A nanobody against ribosomal protein uL18

The starting design was a 126-residue nanobody, modelled against a sheet and neighboring helices of large ribosomal subunit protein uL18 from the Parcubacteria group.

Target sequence: MKKQLQRQRRKQRTRAKIYGTTERPRLSVFRSLNHIYAQIINDEKSITLVSASDLELKKEKKAAKKELAREVGKLLASKAKDKKINQVVFDKSSFRYHGRVKELAEGAREGGLKF

Starting nanobody: QVQLQESGGGLVMTGGSLRLSCAVSGRDFSEYAIAWFRQAPGKEREFVSGMQLVFGNRYSADSVKDRFTISRDKTKNTVYLQMNSLKPEDTAVYYCAAALFLGPEAIYSPSDYDYWGQGTQVTVSS

With each chain numbered sequentially, the binder's CDR2 laid Val54 and Phe55 on the sheet around target Phe30 and Tyr37, while its Asn57 hydrogen-bonded to Gln39 and Thr48. CDR1's Glu31 hydrogen-bonded to Ser32 and Tyr37. From CDR3, Leu100 met target Leu55, Phe101 covered Tyr37, Ser51 to Ser53 and Glu56, Pro104 rested on Thr48, and Glu105 paired with Lys83.

Every structure and effect described here was computed, and none was measured. Each step was made on, and compared with, the best design so far, called the template.

Step 1. The binder carrying F55W and L100Y was predicted to underperform the template by a wide margin. It could not be placed reliably on the target. Binder Phe55 had covered Ser28 to Phe30 and Tyr37 to Gln39, and Leu100 had touched Leu55. Larger rings may have crowded either site, but their effects could not be separated.

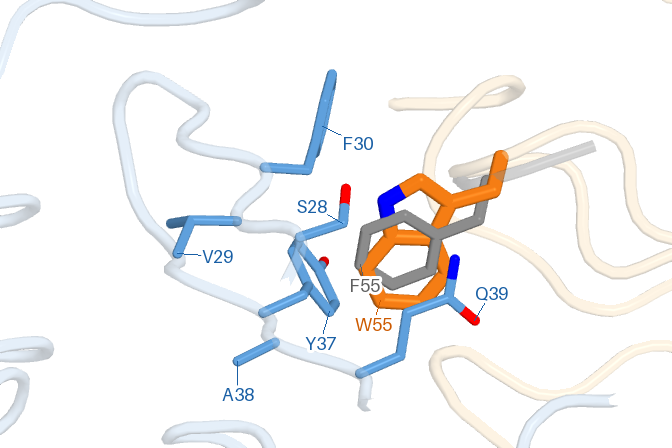
F55W near target Phe30, Tyr37 and Gln39, with the old side chain gray, the new one orange and target residues blue. Throughout, dashed lines are the polar contacts of just the one model drawn; the text follows the consensus of the predictions, so the two can differ.

Step 2. P104V in CDR3, together with D112K, favored predicted binding, and this design became the template. Binder Val104 kept proline's contact with target Thr48, added Val50 and made a backbone hydrogen bond to Ser51. Valine supplies the backbone NH that proline lacks, which plausibly suited this strand. Position 112 had no lasting target contact either way, though it may have contributed. Elsewhere, binder Phe101 gained Leu55, Phe55 lost Ser28 and Phe30, and Glu31 lost its bond to Ser32.

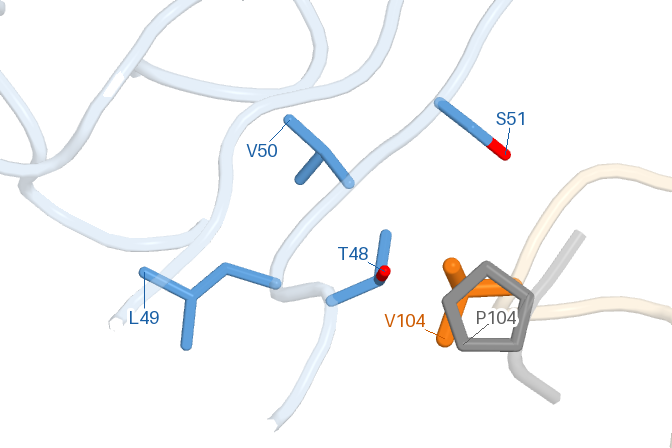
P104V beside target Thr48 to Ser51.

Step 3. Carrying F55R, the binder was severely impaired in predicted binding. No dependable arrangement emerged. Binder Phe55 had lain against target Tyr37, Ala38 and Gln39, and this lone substitution suggested that a flexible, charged chain was a poor replacement for a flat hydrophobic ring there.

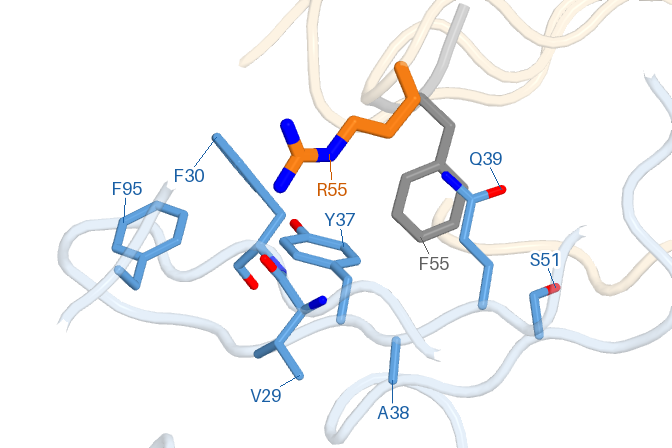
F55R laid onto the earlier design's pose, near target Tyr37, Ala38 and Gln39.

Step 4. The V104G variant fell short of the template in modelled binding. Glycine kept the backbone bond to target Ser51 but had no side chain to cover Thr48 and Val50, and binder Phe101 lost Leu55 and Glu56. Gains elsewhere, including a bond from binder Tyr59 to Thr48, did not compensate. The backbone bond alone was apparently insufficient.

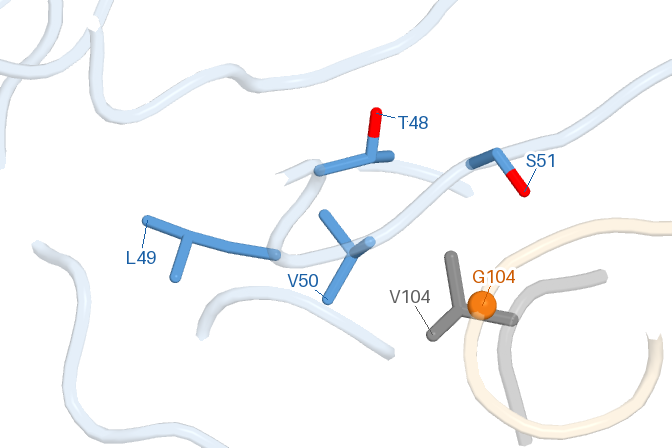
V104G beside target Thr48 to Ser51.

Step 5. V104M, at the same position, disfavored predicted binding. Methionine lay along target Thr48, Leu49 and Val50, but the backbone bond to Ser51 disappeared, as did binder Phe101's contact with that serine. Taken with glycine, this suggested that valine's advantage lay in providing nonpolar contact while leaving the backbone close enough to bond.

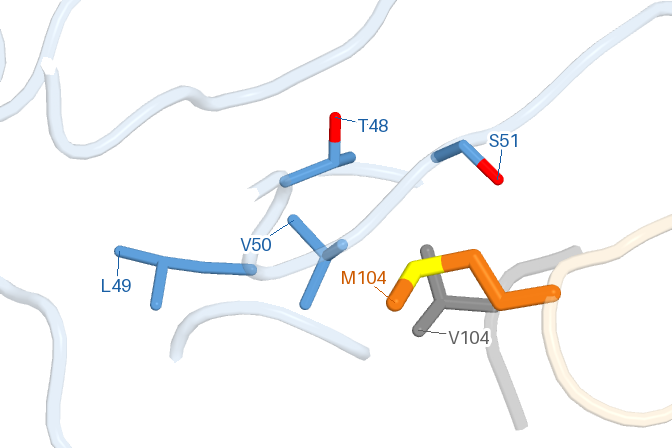
V104M beside target Thr48 to Ser51.

Step 6. With F55V and F101Q, the binder was greatly weakened in predicted binding. The complex had no trustworthy geometry. Both rings flanking target Tyr37 were gone, including Phe101, which had stretched from the sheet to helical Leu55 and Glu56. Lost hydrophobic surface was a likely cause, though neither substitution could be blamed individually.

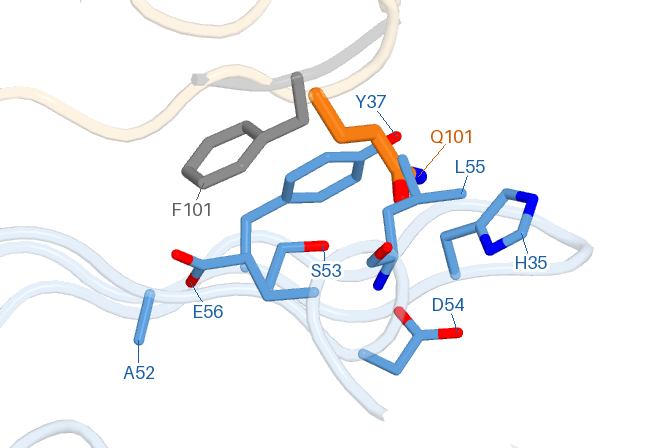
F101Q laid onto the earlier design's pose, near target Tyr37, Ala52, Ser53, Leu55 and Glu56.

Step 7. The design bearing E31D and Y59D was predicted to trail far behind the template. Its position on the target was left uncertain. Binder Glu31 had leaned on target Tyr37, while Tyr59 had only grazed Thr48. Aspartate shortened the first and replaced the second's ring with a charge, but such modest contacts did not explain so large a loss.

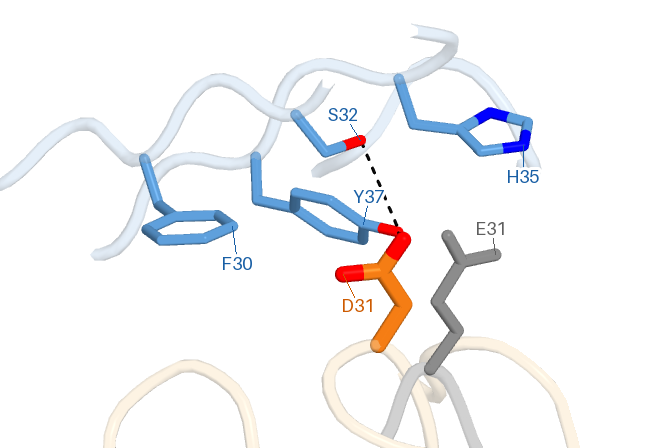
E31D near target Phe30, Ser32, His35 and Tyr37.

Step 8. I34V in CDR1 and A106D in CDR3 together favored computed binding, and both entered the template. Neither position held a lasting target contact before or after, but binder Glu105 now lay against Lys79 on a target helix. An indirect adjustment of CDR3 was possible, though its source in either substitution remained unresolved.

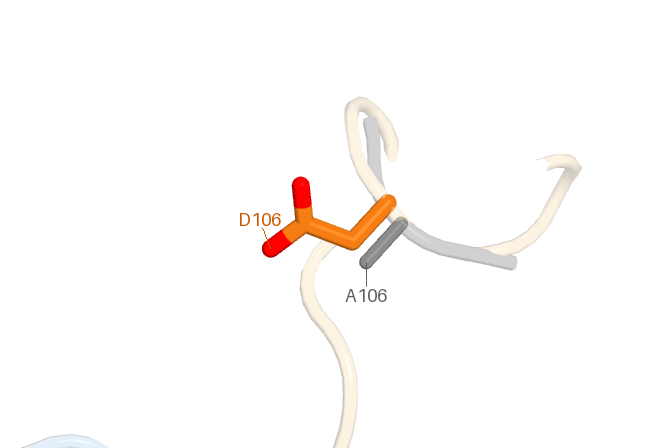
A106D, with no target residue close enough to be drawn.

Step 9. Carrying A33S, the binder was improved in predicted binding, and it became the template. Neither alanine nor serine at this CDR1 position engaged the target consistently, yet binder Gln52 gained a hydrogen bond to target Ser51. The added hydroxyl may have helped organize nearby side chains.

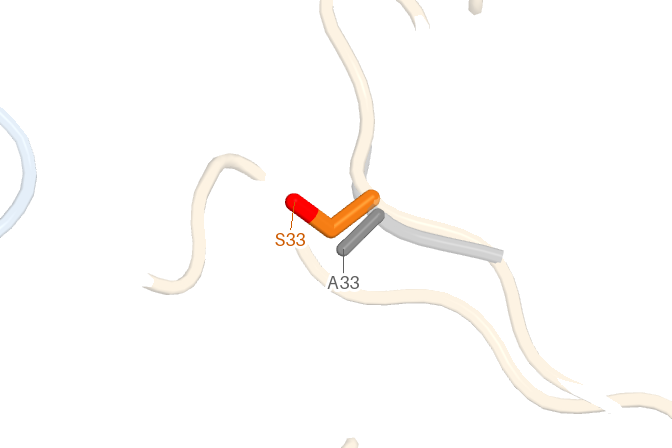
A33S, with no target residue near enough to be drawn.

Step 10. The binder with G103S and V104P greatly underperformed the template in modelled binding. Serine, like glycine, only skimmed the target. Proline gave up the contact with target Val50 and the backbone bond to Ser51, and binder Glu105 no longer rested against Lys79. This fitted a need for valine's backbone NH, although the serine may have added to the loss.

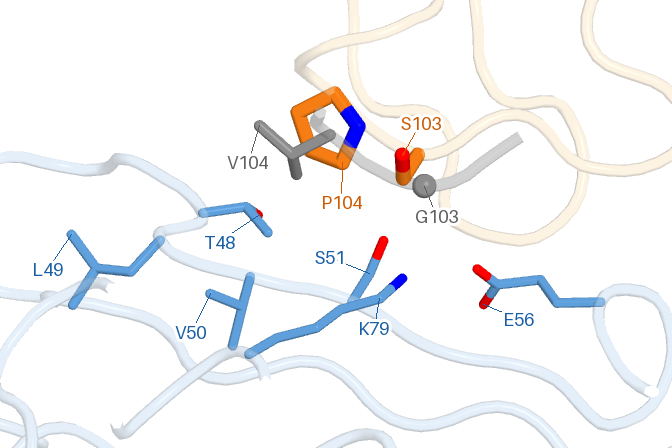
V104P and G103S near target Val50, Ser51, Glu56 and Lys79.

Step 11. N57H in CDR2, combined with G103T, strongly disfavored predicted binding. Histidine kept asparagine's hydrogen bond to target Thr48 but not the one to Gln39. Threonine pressed against Glu56, which glycine had merely brushed. Binder Gln52 lost its bond to Ser51, and Phe101 lost Ala52 and Leu55. Either substitution might have shifted the loops, and new contacts from binder Phe55 and Leu100 did not make up for it.

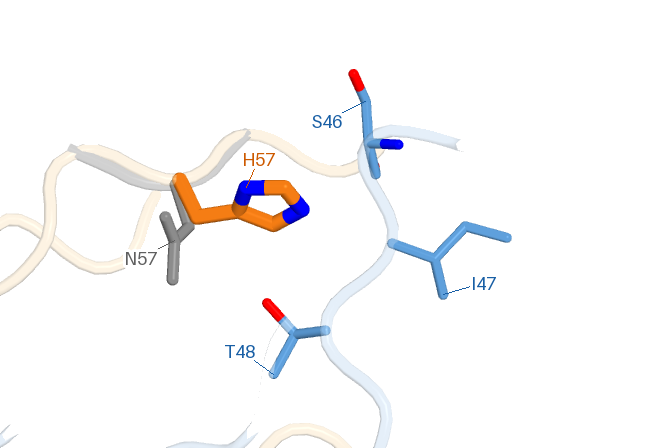
N57H near target Ser46, Ile47 and Thr48, with the old binder laid onto the new pose.

Step 12. Given G103S and E105D, the binder was impaired in predicted binding. Serine again made only glancing contacts. Binder Glu105 had lain against target Lys79 and formed a salt bridge with it, despite the nearby negative Glu56. The shorter aspartate paired with Lys83 instead. Reach may therefore have mattered alongside charge, though the serine's share was unknown.

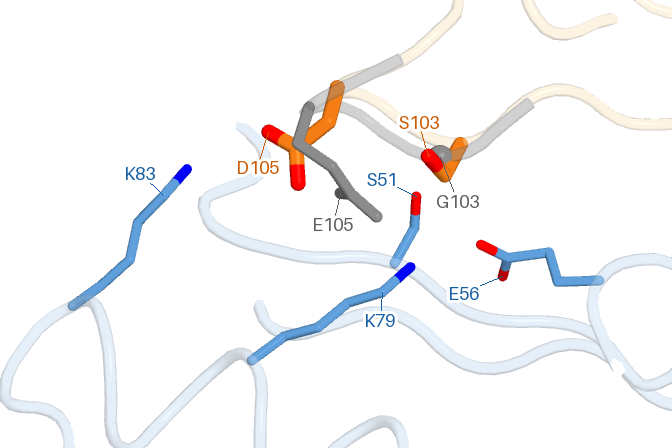
E105D and G103S near target Ser51, Glu56, Lys79 and Lys83.

Step 13. The E105Y variant was predicted to bind far less well than the template. Tyrosine lay against target Lys79 and Lys83 but could form no salt bridge. Since it also removed the like-charge encounter with Glu56, the ion pair appeared to be worth more than that repulsion cost.

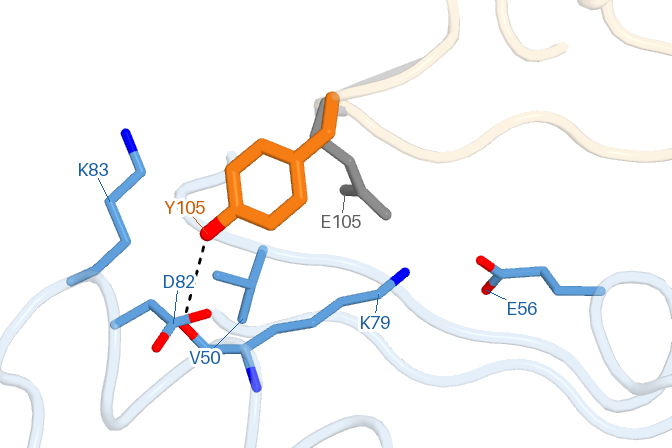
E105Y near target Glu56, Lys79 and Lys83.

Step 14. V104Y within CDR3 heavily disfavored modelled binding. Tyrosine lost valine's hold on target Val50 and Ser51 and made only faint contact with Lys79 and Lys83, while binder Glu105 stopped resting against Lys79. The ring was probably too bulky to sit beside the strand.

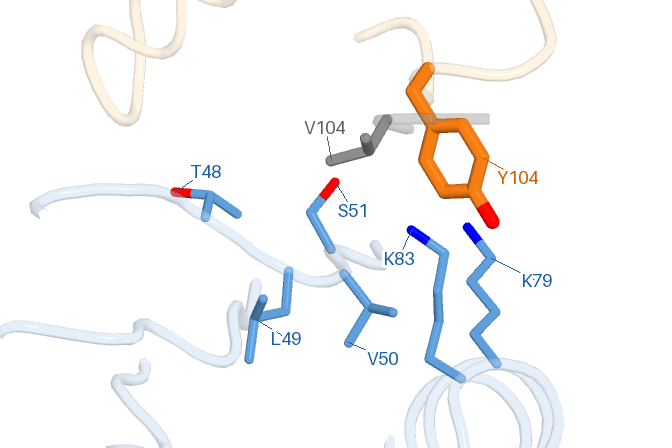
V104Y near target Val50, Ser51, Lys79 and Lys83.

Step 15. Carrying V34I and V104P, both returns to starting residues, the binder was weaker in predicted binding. Position 34 still lacked any persistent target contact. Proline only brushed target Thr48, Leu49 and Ser51, without the backbone bond or the Val50 contact. That was consistent with the earlier proline results, although an indirect effect of isoleucine could not be excluded.

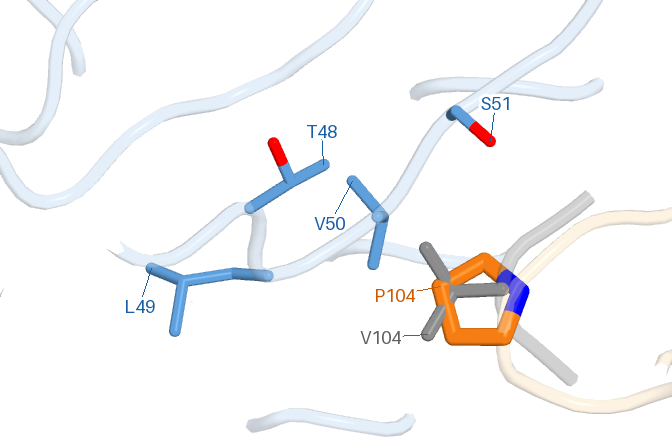
V104P beside target Thr48 to Ser51.

Step 16. The design with F55T and V104T fell far below the template in computed binding. The prediction did not settle on a reliable complex. Binder Phe55 had covered target Tyr37 and Gln39, and Val104 had met Val50. Threonine resembles valine in shape, but it brought a hydroxyl to both nonpolar positions, and losing the ring alone might have sufficed.

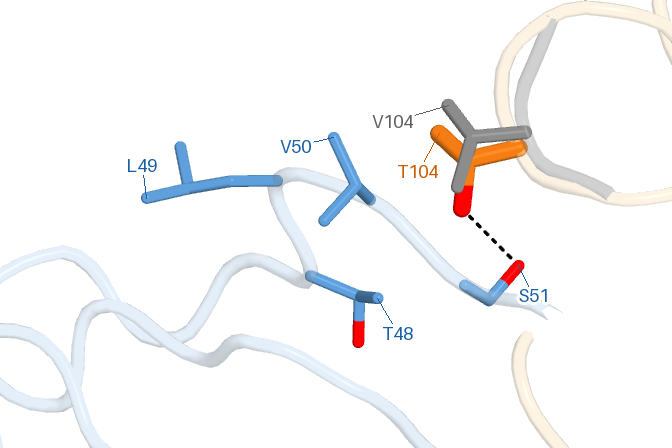
V104T beside target Thr48 to Ser51.

Step 17. E105R, a charge reversal in CDR3, sharply disfavored predicted binding. The salt bridge to target Lys79 vanished, and arginine found no stable partner, not even Glu56. The target's lysines probably repelled it, which supported the case for an acid here.

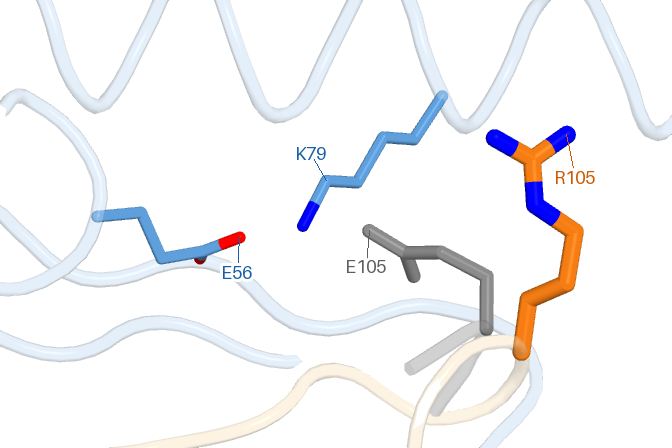
E105R near target Glu56 and Lys79.

Step 18. With F55V and V104F, the binder was greatly impaired in predicted binding. No credible placement was found. The pair removed the ring beside target Tyr37 and Gln39 and put one beside Val50, where tyrosine had fared poorly. Either could have been responsible.

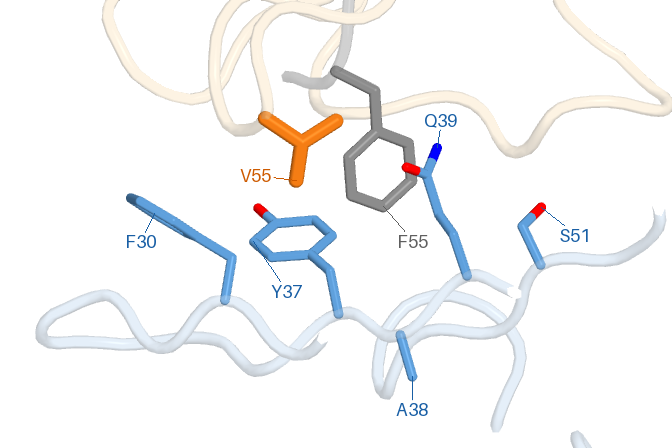
F55V near target Phe30, Tyr37, Ala38, Gln39 and Ser51.

The best design came from step 9 and carried A33S, I34V, P104V, A106D and D112K. It was predicted to bind far better than the start, with moderate confidence in its modelled interface.

Final nanobody: QVQLQESGGGLVMTGGSLRLSCAVSGRDFSEYSVAWFRQAPGKEREFVSGMQLVFGNRYSADSVKDRFTISRDKTKNTVYLQMNSLKPEDTAVYYCAAALFLGVEDIYSPSKYDYWGQGTQVTVSS

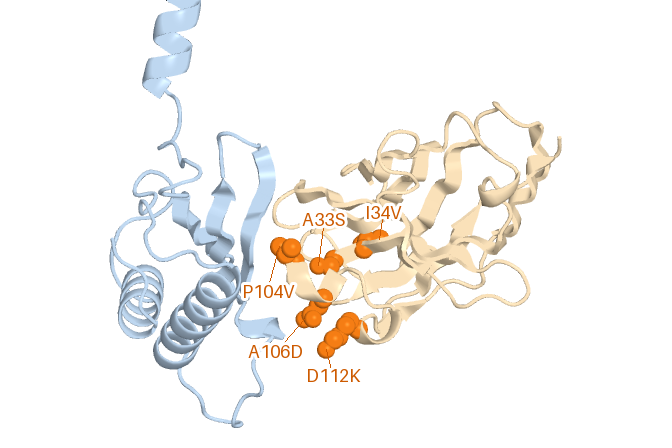
The whole final complex, with the target pale blue, the binder pale orange and side chains that differ from the start as orange spheres.

For this target, the predictions favored hydrophobic cover around its Tyr37, supplied by binder Val54, Phe55 and Phe101, with Leu100 on target Leu55. Every variant replacing Phe55 fared much worse, although only arginine was tried alone. Binder position 104 was best served by valine, compact enough to touch target Val50 while its backbone bonded to Ser51. Position 105 called for an acid, preferably glutamate, reaching target Lys79.

Binder Gln52 and Asn57 added hydrogen bonds to the sheet. Ser33 helped indirectly, as did the Val34 and Asp106 pair, even with that aspartate near target Glu56. The predictions argued against glycine, proline or long and bulky side chains at 104, and against tyrosine or arginine at 105. More tentatively, since these were changed only in pairs, they favored keeping Asn57, Phe101 and Gly103.